A phenylalanine on a loop of the target, a peptidylprolyl isomerase from Oceanospirillaceae, was the landmark of this site: both chains of the starting antibody Fv leaned against it. All structures and binding outcomes described here came from computation, not from measurement.

Target: MSTIALHHILLKSPLLADDVMKELSLGADFGEMAAEYSACPSAKHQGFAGYHHSDQLPANLLEALYSHEQDSPYCGPVKTGFGFHIIKVVDKPERPMLVDE

Starting Fv: VH: QVQLVQSGAEVKKPGASVKVSCETSGYTFTGDDTSWVRQAPGHGLEWMGWIKPSNGETNYAQKLQGRVTMTTDTSTSTAYMELRSLRSDDTAVYYCARGDFFIDYFIYWGQGTLVTVSS VL: DIQMTQSPSSVSASVGDRVTITCRASQGIRNHLAWFQHKPGKAPKLLIYAANLLLSGVPSRFSGSGSGTDFTLTISSLQPEDFATYYCQQLSSYSYTFGQGTRLEIK

In silico complex, binder last:
């Protein structure tokens, strides 16, 4: 279990999420994209959504973070029951080690 | 599942203070803001303020500036709202509320705490 | 603080009617708006977030629309259990203010 400083952009549609991902890949500022497009109130904090223990995150979001390649600072879009999330990866969480006898 | 459990009803005299607690379970307390909302009899919902457990930052409704203090105790996963210099028009049901999965929309609510201020 | 003004203050309608409630913000709030249902003796219940996204478990007869300053909650076919007071709330600023409420009565 680890604590994650979570930065995200919440989007209402997969098409908008793909567009925002493309803008980020072309060098757009994450904080400005969050302030402009995010449906989460964390938009007013440039997408900063606080600190979360990894075991409190939605499972599919956590799996996307574990599987994320280090060649991009951005993970997503990840679908949850709230919409589509683009996450700025500051510290990638380490996948828990499986214990086997 | 997230549960917010508030302290019990209170009866106070004008000029006193009240401190209502809100214990969170089933969720990391340090994630989302905890907001406090009240409803006086015959009135609508009134947002009172929020506290961010991760750093203790607060923001209070302008009407309540100087009379309200919100705090947290992360060791007990409990948020507190203290309202001072009570008046009869502070009689209300007080709620705590918070989001889910770092979403700040008010998805989870406490059961409410009736505070009665009477002579 | 951003002020939220709801209209009408109250409405009386019959089962099966289409009911529309509006909410106006004193300044632009984009889509950072929530709709709540509140019944006496219960905690408020979130229906809609981000202006038009229906929370899981809320009946599909509820819908939301709007952006910027003007928002609408619609109940497409009113049911007896929909008797309640409805509130909009903005979450765009650091103060999360509510509208004054709209009381919905079933004739």

Binder residues carry H: for the heavy chain or L: for the light, and target residues have no prefix. Numbering is sequential along each chain.

The landmark, Phe82, met CDR-H3 and the framework residue L:Tyr49. Nearby, H:Phe102 occupied a pocket lined by Leu6, His8, Ala49, Leu57, Leu61 and His85, while the light chain followed the stretch from Ala35 to His45. Each mutant was built on and compared with the template, the best design up to that point.

## Mutant 1: L:Ser92

The binder carrying L:serine 92 to methionine was predicted to underperform the template by far. This CDR-L3 serine had only grazed Lys44, and with methionine the complex could not be modelled reliably. The longer side chain may have lacked room, though so slight a contact explained little.

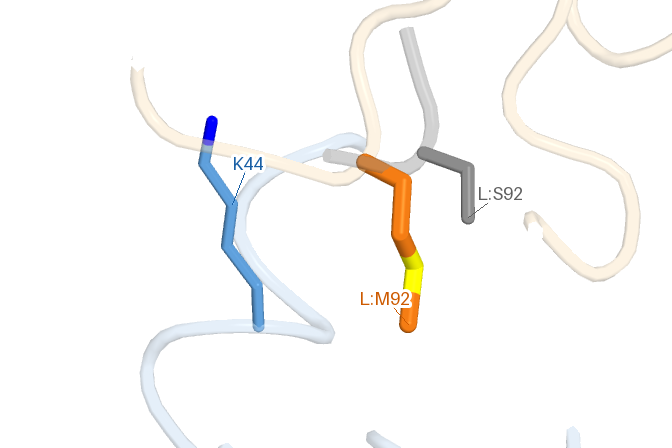
L:serine 92 to methionine beside Lys44, with the old side chain gray, the new one orange and the target blue. Here and below, any dashes link polar atoms that lie close in one sampled model; only those that persist from model to model count as bonds in the text.

## Mutant 2: H:Asp100

The H:aspartate 100 to methionine variant was a stronger predicted binder and became the template. The CDR-H3 aspartate had rested against Phe82, whereas methionine found no lasting partner, and H:Phe102 lost touch with Ala49. The contacts did not account for the gain.

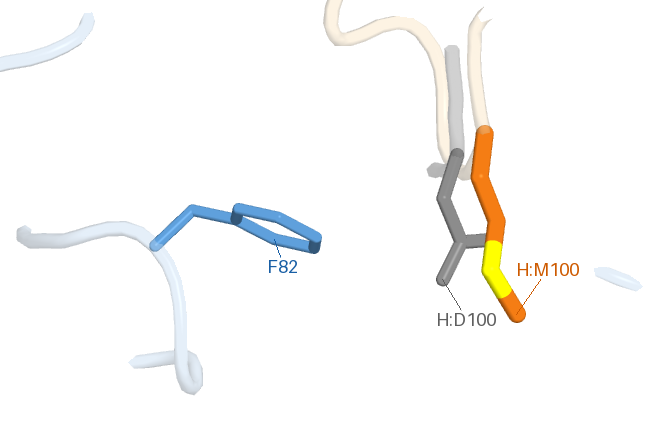
H:aspartate 100 to methionine beside Phe82.

## Mutant 3: H:Ile107, L:Arg30, L:Tyr49

H:isoleucine 107 to leucine, L:arginine 30 to asparagine and L:tyrosine 49 to threonine: a much poorer binder than the template, by prediction. The isoleucine and tyrosine had flanked Phe82, and the CDR-L1 arginine had hydrogen-bonded to the backbone of Ala35 and Glu36. No trustworthy complex emerged. Asparagine and threonine were perhaps too short to reach the target, but no swap was tested alone.

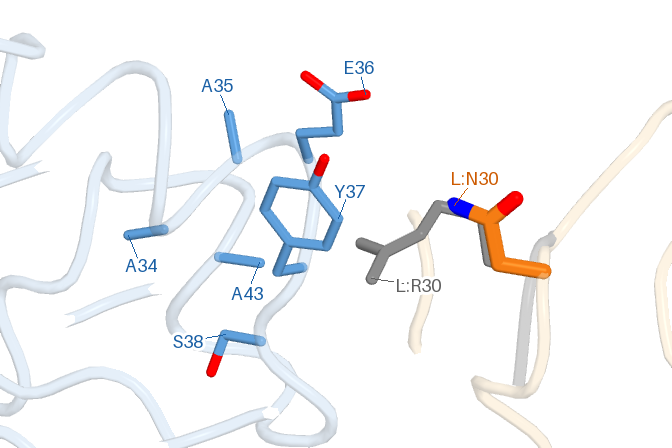
L:arginine 30 to asparagine, overlaid on the template's pose, near Ala35, Glu36 and Tyr37.

## Mutant 4: L:Tyr94

With L:tyrosine 94 to arginine, the binder fell far below the template in modelled binding. The CDR-L3 tyrosine had lain against Lys44 and His45 and hydrogen-bonded to the Lys44 backbone. Arginine merely brushed Lys44, although H:Phe102 regained Ala49. A positive charge probably sat badly beside the lysine.

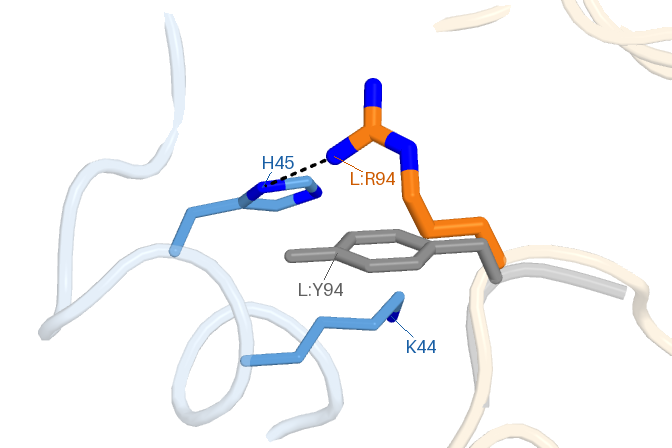
L:tyrosine 94 to arginine with Lys44 and His45.

## Mutant 5: H:Ile103

The H:isoleucine 103 to glutamine variant was computed to be a far weaker binder. Isoleucine had pressed on Phe82 from CDR-H3, and the glutamine mutant had no dependable placement. Burying an amide without hydrogen-bond partners is costly, which suggested that this position needed a nonpolar side chain.

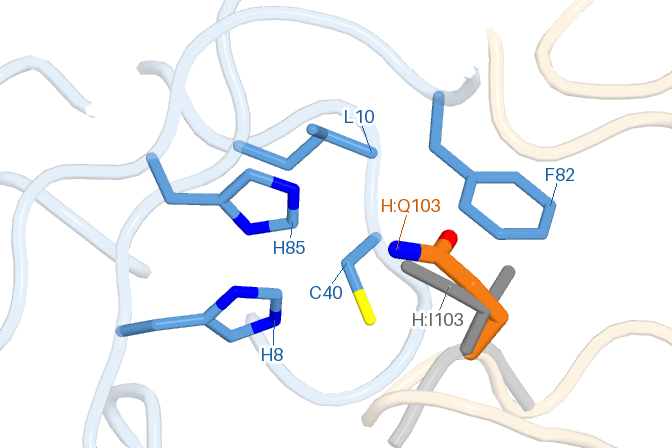
H:isoleucine 103 to glutamine among Leu10, Cys40 and Phe82.

## Mutant 6: H:Lys52, H:Phe102, L:Asn31

H:lysine 52 to asparagine, H:phenylalanine 102 to leucine and L:asparagine 31 to arginine: expected to bind much more poorly than the template. The CDR-H2 lysine had skimmed His45, the phenylalanine had filled the pocket, and the CDR-L1 asparagine had touched Ala39. The mutant's arrangement on the target was uncertain, and the loss could not be assigned to one swap.

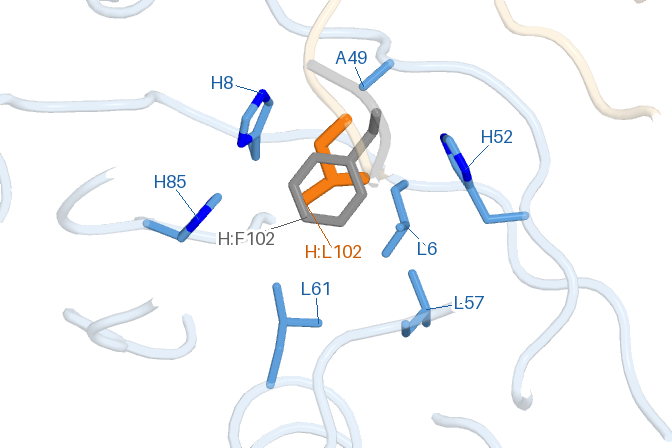
H:phenylalanine 102 to leucine among Leu6, His8, Leu57 and His85.

## Mutant 7: L:Leu91

Carrying L:leucine 91 to aspartate, the binder trailed the template badly in predicted binding. This CDR-L3 position kept its contact with Pro41 and its backbone hydrogen bond to Lys44. Elsewhere H:Phe102 regained Ala49, but L:Arg30 stopped packing against Glu36 and L:Tyr49 lost its bond to the Phe82 backbone. A carboxylate against the nonpolar proline ring plausibly unsettled the light chain's seating.

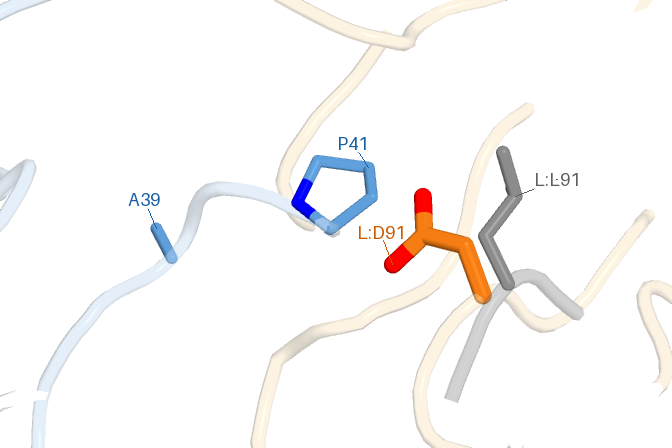
L:leucine 91 to aspartate with Ala39 and Pro41.

## Mutant 8: H:Ile103, L:Tyr49, L:Leu91

The variant with H:isoleucine 103 to phenylalanine, L:tyrosine 49 to serine and L:leucine 91 to lysine was a far weaker binder in the model, with no convincing bound arrangement. The isoleucine and tyrosine had covered Phe82, and the leucine Pro41. Removing the tyrosine ring or putting charge beside the proline could each have hurt.

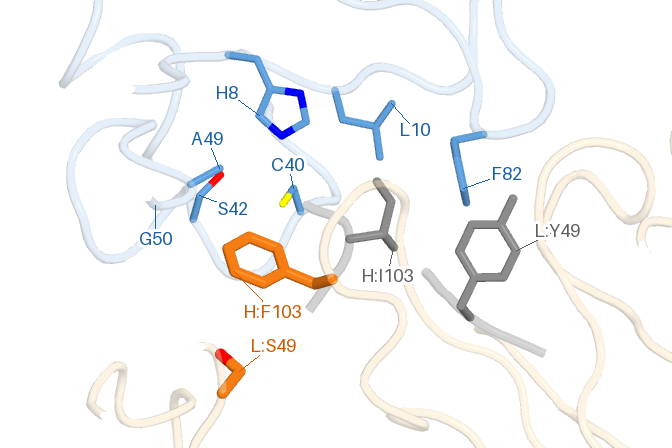
H:isoleucine 103 to phenylalanine and L:tyrosine 49 to serine, with Leu10, Cys40 and Phe82.

## Mutant 9: H:Gly31, H:Asp32, L:Ala50

H:glycine 31 to arginine, H:aspartate 32 to tyrosine and L:alanine 50 to serine: predicted to bind far more poorly. In CDR-H1, the glycine backbone had hydrogen-bonded to His52, which the aspartate scarcely reached. In CDR-L2, the alanine backbone had bonded to Lys12. The mutant could not be placed with confidence, possibly because larger side chains crowded these close approaches.

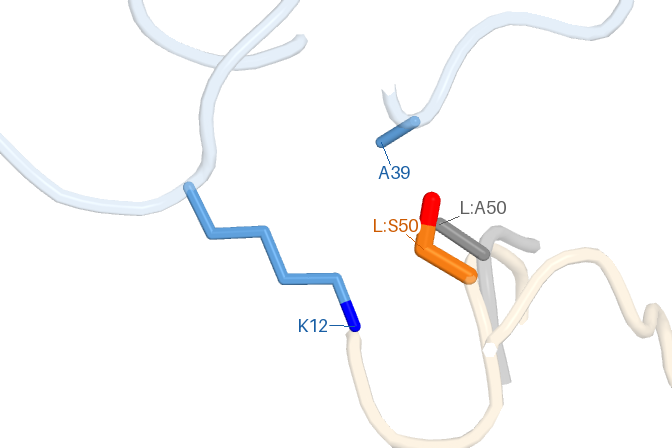
L:alanine 50 to serine, overlaid on the template's pose, near Lys12 and Ala39.

## Mutant 10: H:Ile103, H:Ile107, L:Leu53

The binder bearing H:isoleucine 103 to methionine, H:isoleucine 107 to methionine and L:leucine 53 to threonine was computed to underperform the template greatly. Both methionines stayed on Phe82, and H:Met103 also reached Leu10 and Cys40. However, threonine kept little of the leucine's contact with Lys12, H:Ser54 left Tyr51, and L:Tyr96 lost its hydrogen bond to Lys44. The added packing apparently did not offset these losses.

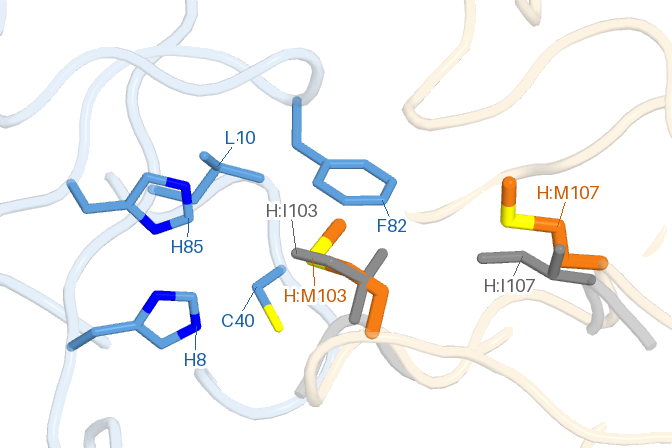
H:isoleucines 103 and 107 to methionine, with Leu10, Cys40 and Phe82.

## Mutant 11: H:Gly31, L:Arg30, L:Leu53

The variant combining H:glycine 31 to arginine, L:arginine 30 to serine and L:leucine 53 to glutamine was a much weaker predicted binder. The original residues had met His52, the Ala35 to Tyr37 stretch and Lys12, respectively, and the new contacts could not be established. It shared H:Arg31 with mutant 9 and the loss of L:Arg30 with mutant 3, making both suspects without isolating either.

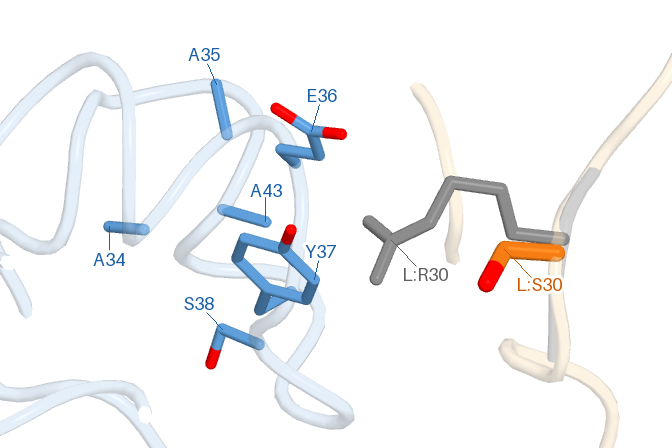
L:arginine 30 to serine, overlaid on the template's pose, near Ala35, Glu36 and Tyr37.

## Mutant 12: H:Phe102

H:phenylalanine 102 to tyrosine: expected to be a poorer binder than the template. Tyrosine retained all the pocket contacts and added Pro58. Its hydroxyl may have paid more to shed water among the leucines than that extra contact returned.

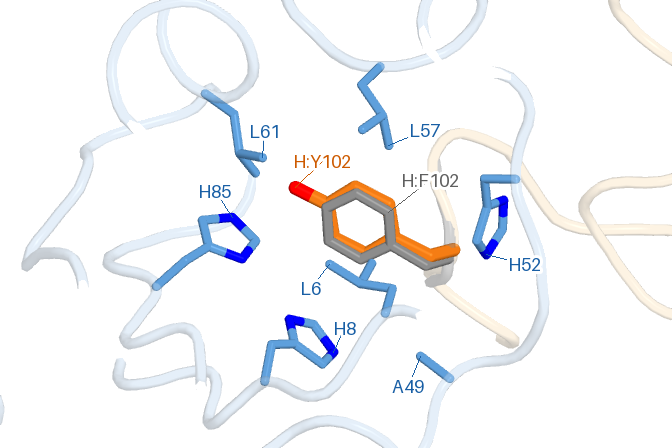
H:phenylalanine 102 to tyrosine among Leu6, His8, Leu57, Leu61 and His85.

## Mutant 13: H:Gly31, H:Phe101, H:Phe102

With H:glycine 31 to leucine, H:phenylalanine 101 to isoleucine and H:phenylalanine 102 to serine, the binder lagged far behind the template in computed binding. The glycine had bonded to His52, H:Phe101 had covered Gln56 and Pro58, and H:Phe102 had sat in the pocket. No reliable complex resulted, perhaps because losing both rings left that nonpolar surface poorly filled.

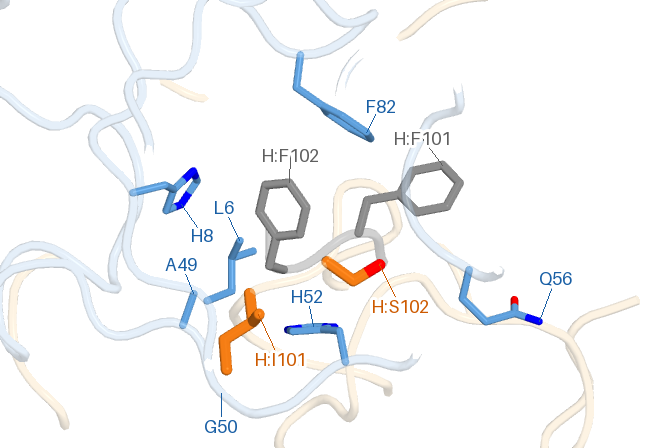
H:phenylalanine 101 to isoleucine and H:phenylalanine 102 to serine, overlaid on the template's pose, near Leu6, His8, His52 and Gln56.

## Mutant 14: H:Phe101, L:Leu53, L:Leu91

The variant with H:phenylalanine 101 to tyrosine, L:leucine 53 to methionine and L:leucine 91 to phenylalanine was about level with the template in predicted binding and was not kept. Tyrosine held Pro58 but not Gln56, methionine stayed on Lys12, and phenylalanine preserved the contacts with Pro41 and Lys44. These positions seemed to tolerate substitutes of similar chemistry.

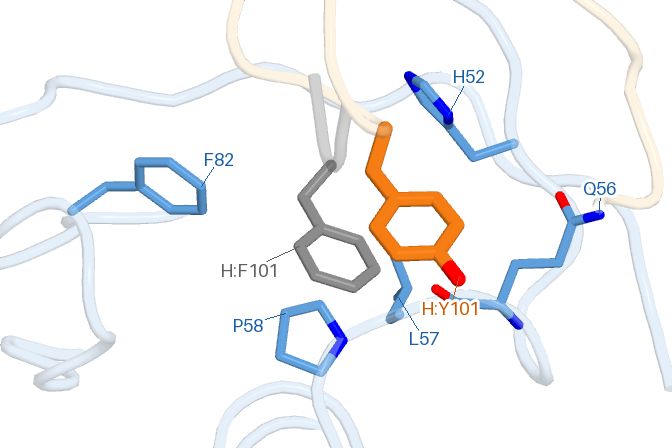
H:phenylalanine 101 to tyrosine near His52, Gln56 and Pro58.

## Mutant 15: H:Phe102, H:Ile103, L:Tyr94

H:phenylalanine 102 to leucine, H:isoleucine 103 to phenylalanine and L:tyrosine 94 to glutamate: predicted to be a better binder, and adopted as the template. Leucine lay against His8, His85 and Ile87, while H:Phe101 took over Leu6 and His52. H:Phe103 kept the Phe82 contact, joined by H:Met100, and H:Ser54 left Tyr51. Glutamate stayed against Lys44 and traded the bond to its backbone for one to His45.

The pocket appeared to be shared between neighbours now, and a negative charge by Lys44 made sense given the result with arginine in mutant 4. Still, no swap could take sole credit. Both heavy-chain swaps had appeared separately in mutants 6 and 8, so a losing combination did not condemn its every member.

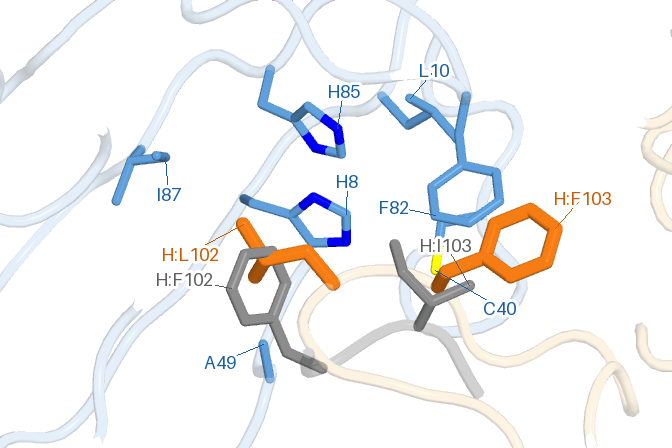
H:phenylalanine 102 to leucine and H:isoleucine 103 to phenylalanine, with His8, Phe82, His85 and Ile87.

## Mutant 16: H:Met100

The binder carrying H:methionine 100 to aspartate outperformed the template in modelled binding and replaced it. Both side chains touched Phe82, and H:Thr28 lost its contact with Gln56, which left the gain unexplained. This swap reversed mutant 2, suggesting that the preference here depended on the surrounding residues.

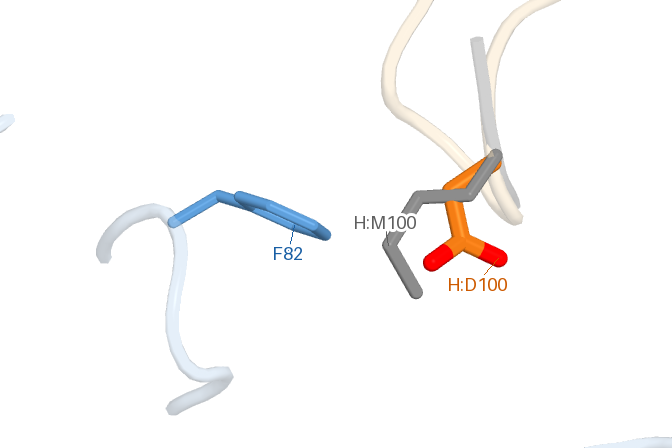
H:methionine 100 to aspartate beside Phe82.

## The design and its target

Mutant 16 was the best overall and was predicted to bind far better than the start. It differed from the start only by H:Leu102, H:Phe103 and L:Glu94, and its interface was modelled with confidence.

Final Fv: VH: QVQLVQSGAEVKKPGASVKVSCETSGYTFTGDDTSWVRQAPGHGLEWMGWIKPSNGETNYAQKLQGRVTMTTDTSTSTAYMELRSLRSDDTAVYYCARGDFLFDYFIYWGQGTLVTVSS VL: DIQMTQSPSSVSASVGDRVTITCRASQGIRNHLAWFQHKPGKAPKLLIYAANLLLSGVPSRFSGSGSGTDFTLTISSLQPEDFATYYCQQLSSESYTFGQGTRLEIK

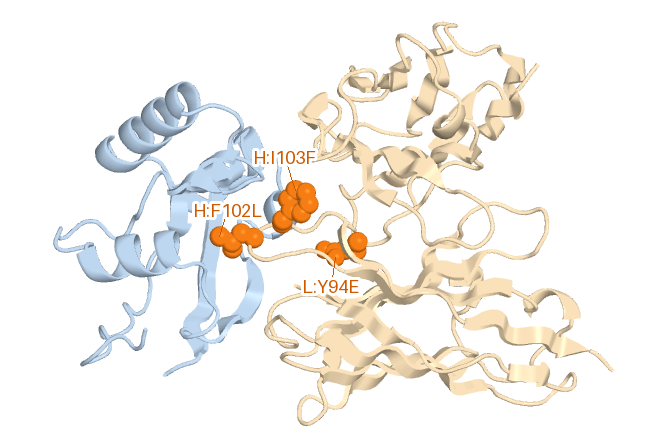
The final complex, with the target pale blue, the binder pale orange and side chains that differ from the start as orange spheres.

The predictions favored a nonpolar CDR-H3 tip: an aromatic H:101 against Leu6, Leu57 and Pro58, a hydrophobic H:102 against His8 and His85, and a bulky hydrophobic H:103 on Phe82, supported by H:Ile107 and L:Tyr49. Around this core, they favored a nonpolar L:91 on Pro41 and, alongside the reshaped tip, glutamate at L:94 by Lys44 and His45. The best design also retained hydrogen bonds to the target backbone from L:Arg30, L:His32 and H:Tyr105, and to Lys44 from L:Tyr96.

The predictions disfavored added polarity at H:102 or H:103, charge at L:91, methionine at L:92 and arginine at L:94. Enlarging H:Gly31 or shortening L:Arg30 or L:Tyr49 also looked risky, although that evidence came only from combined swaps.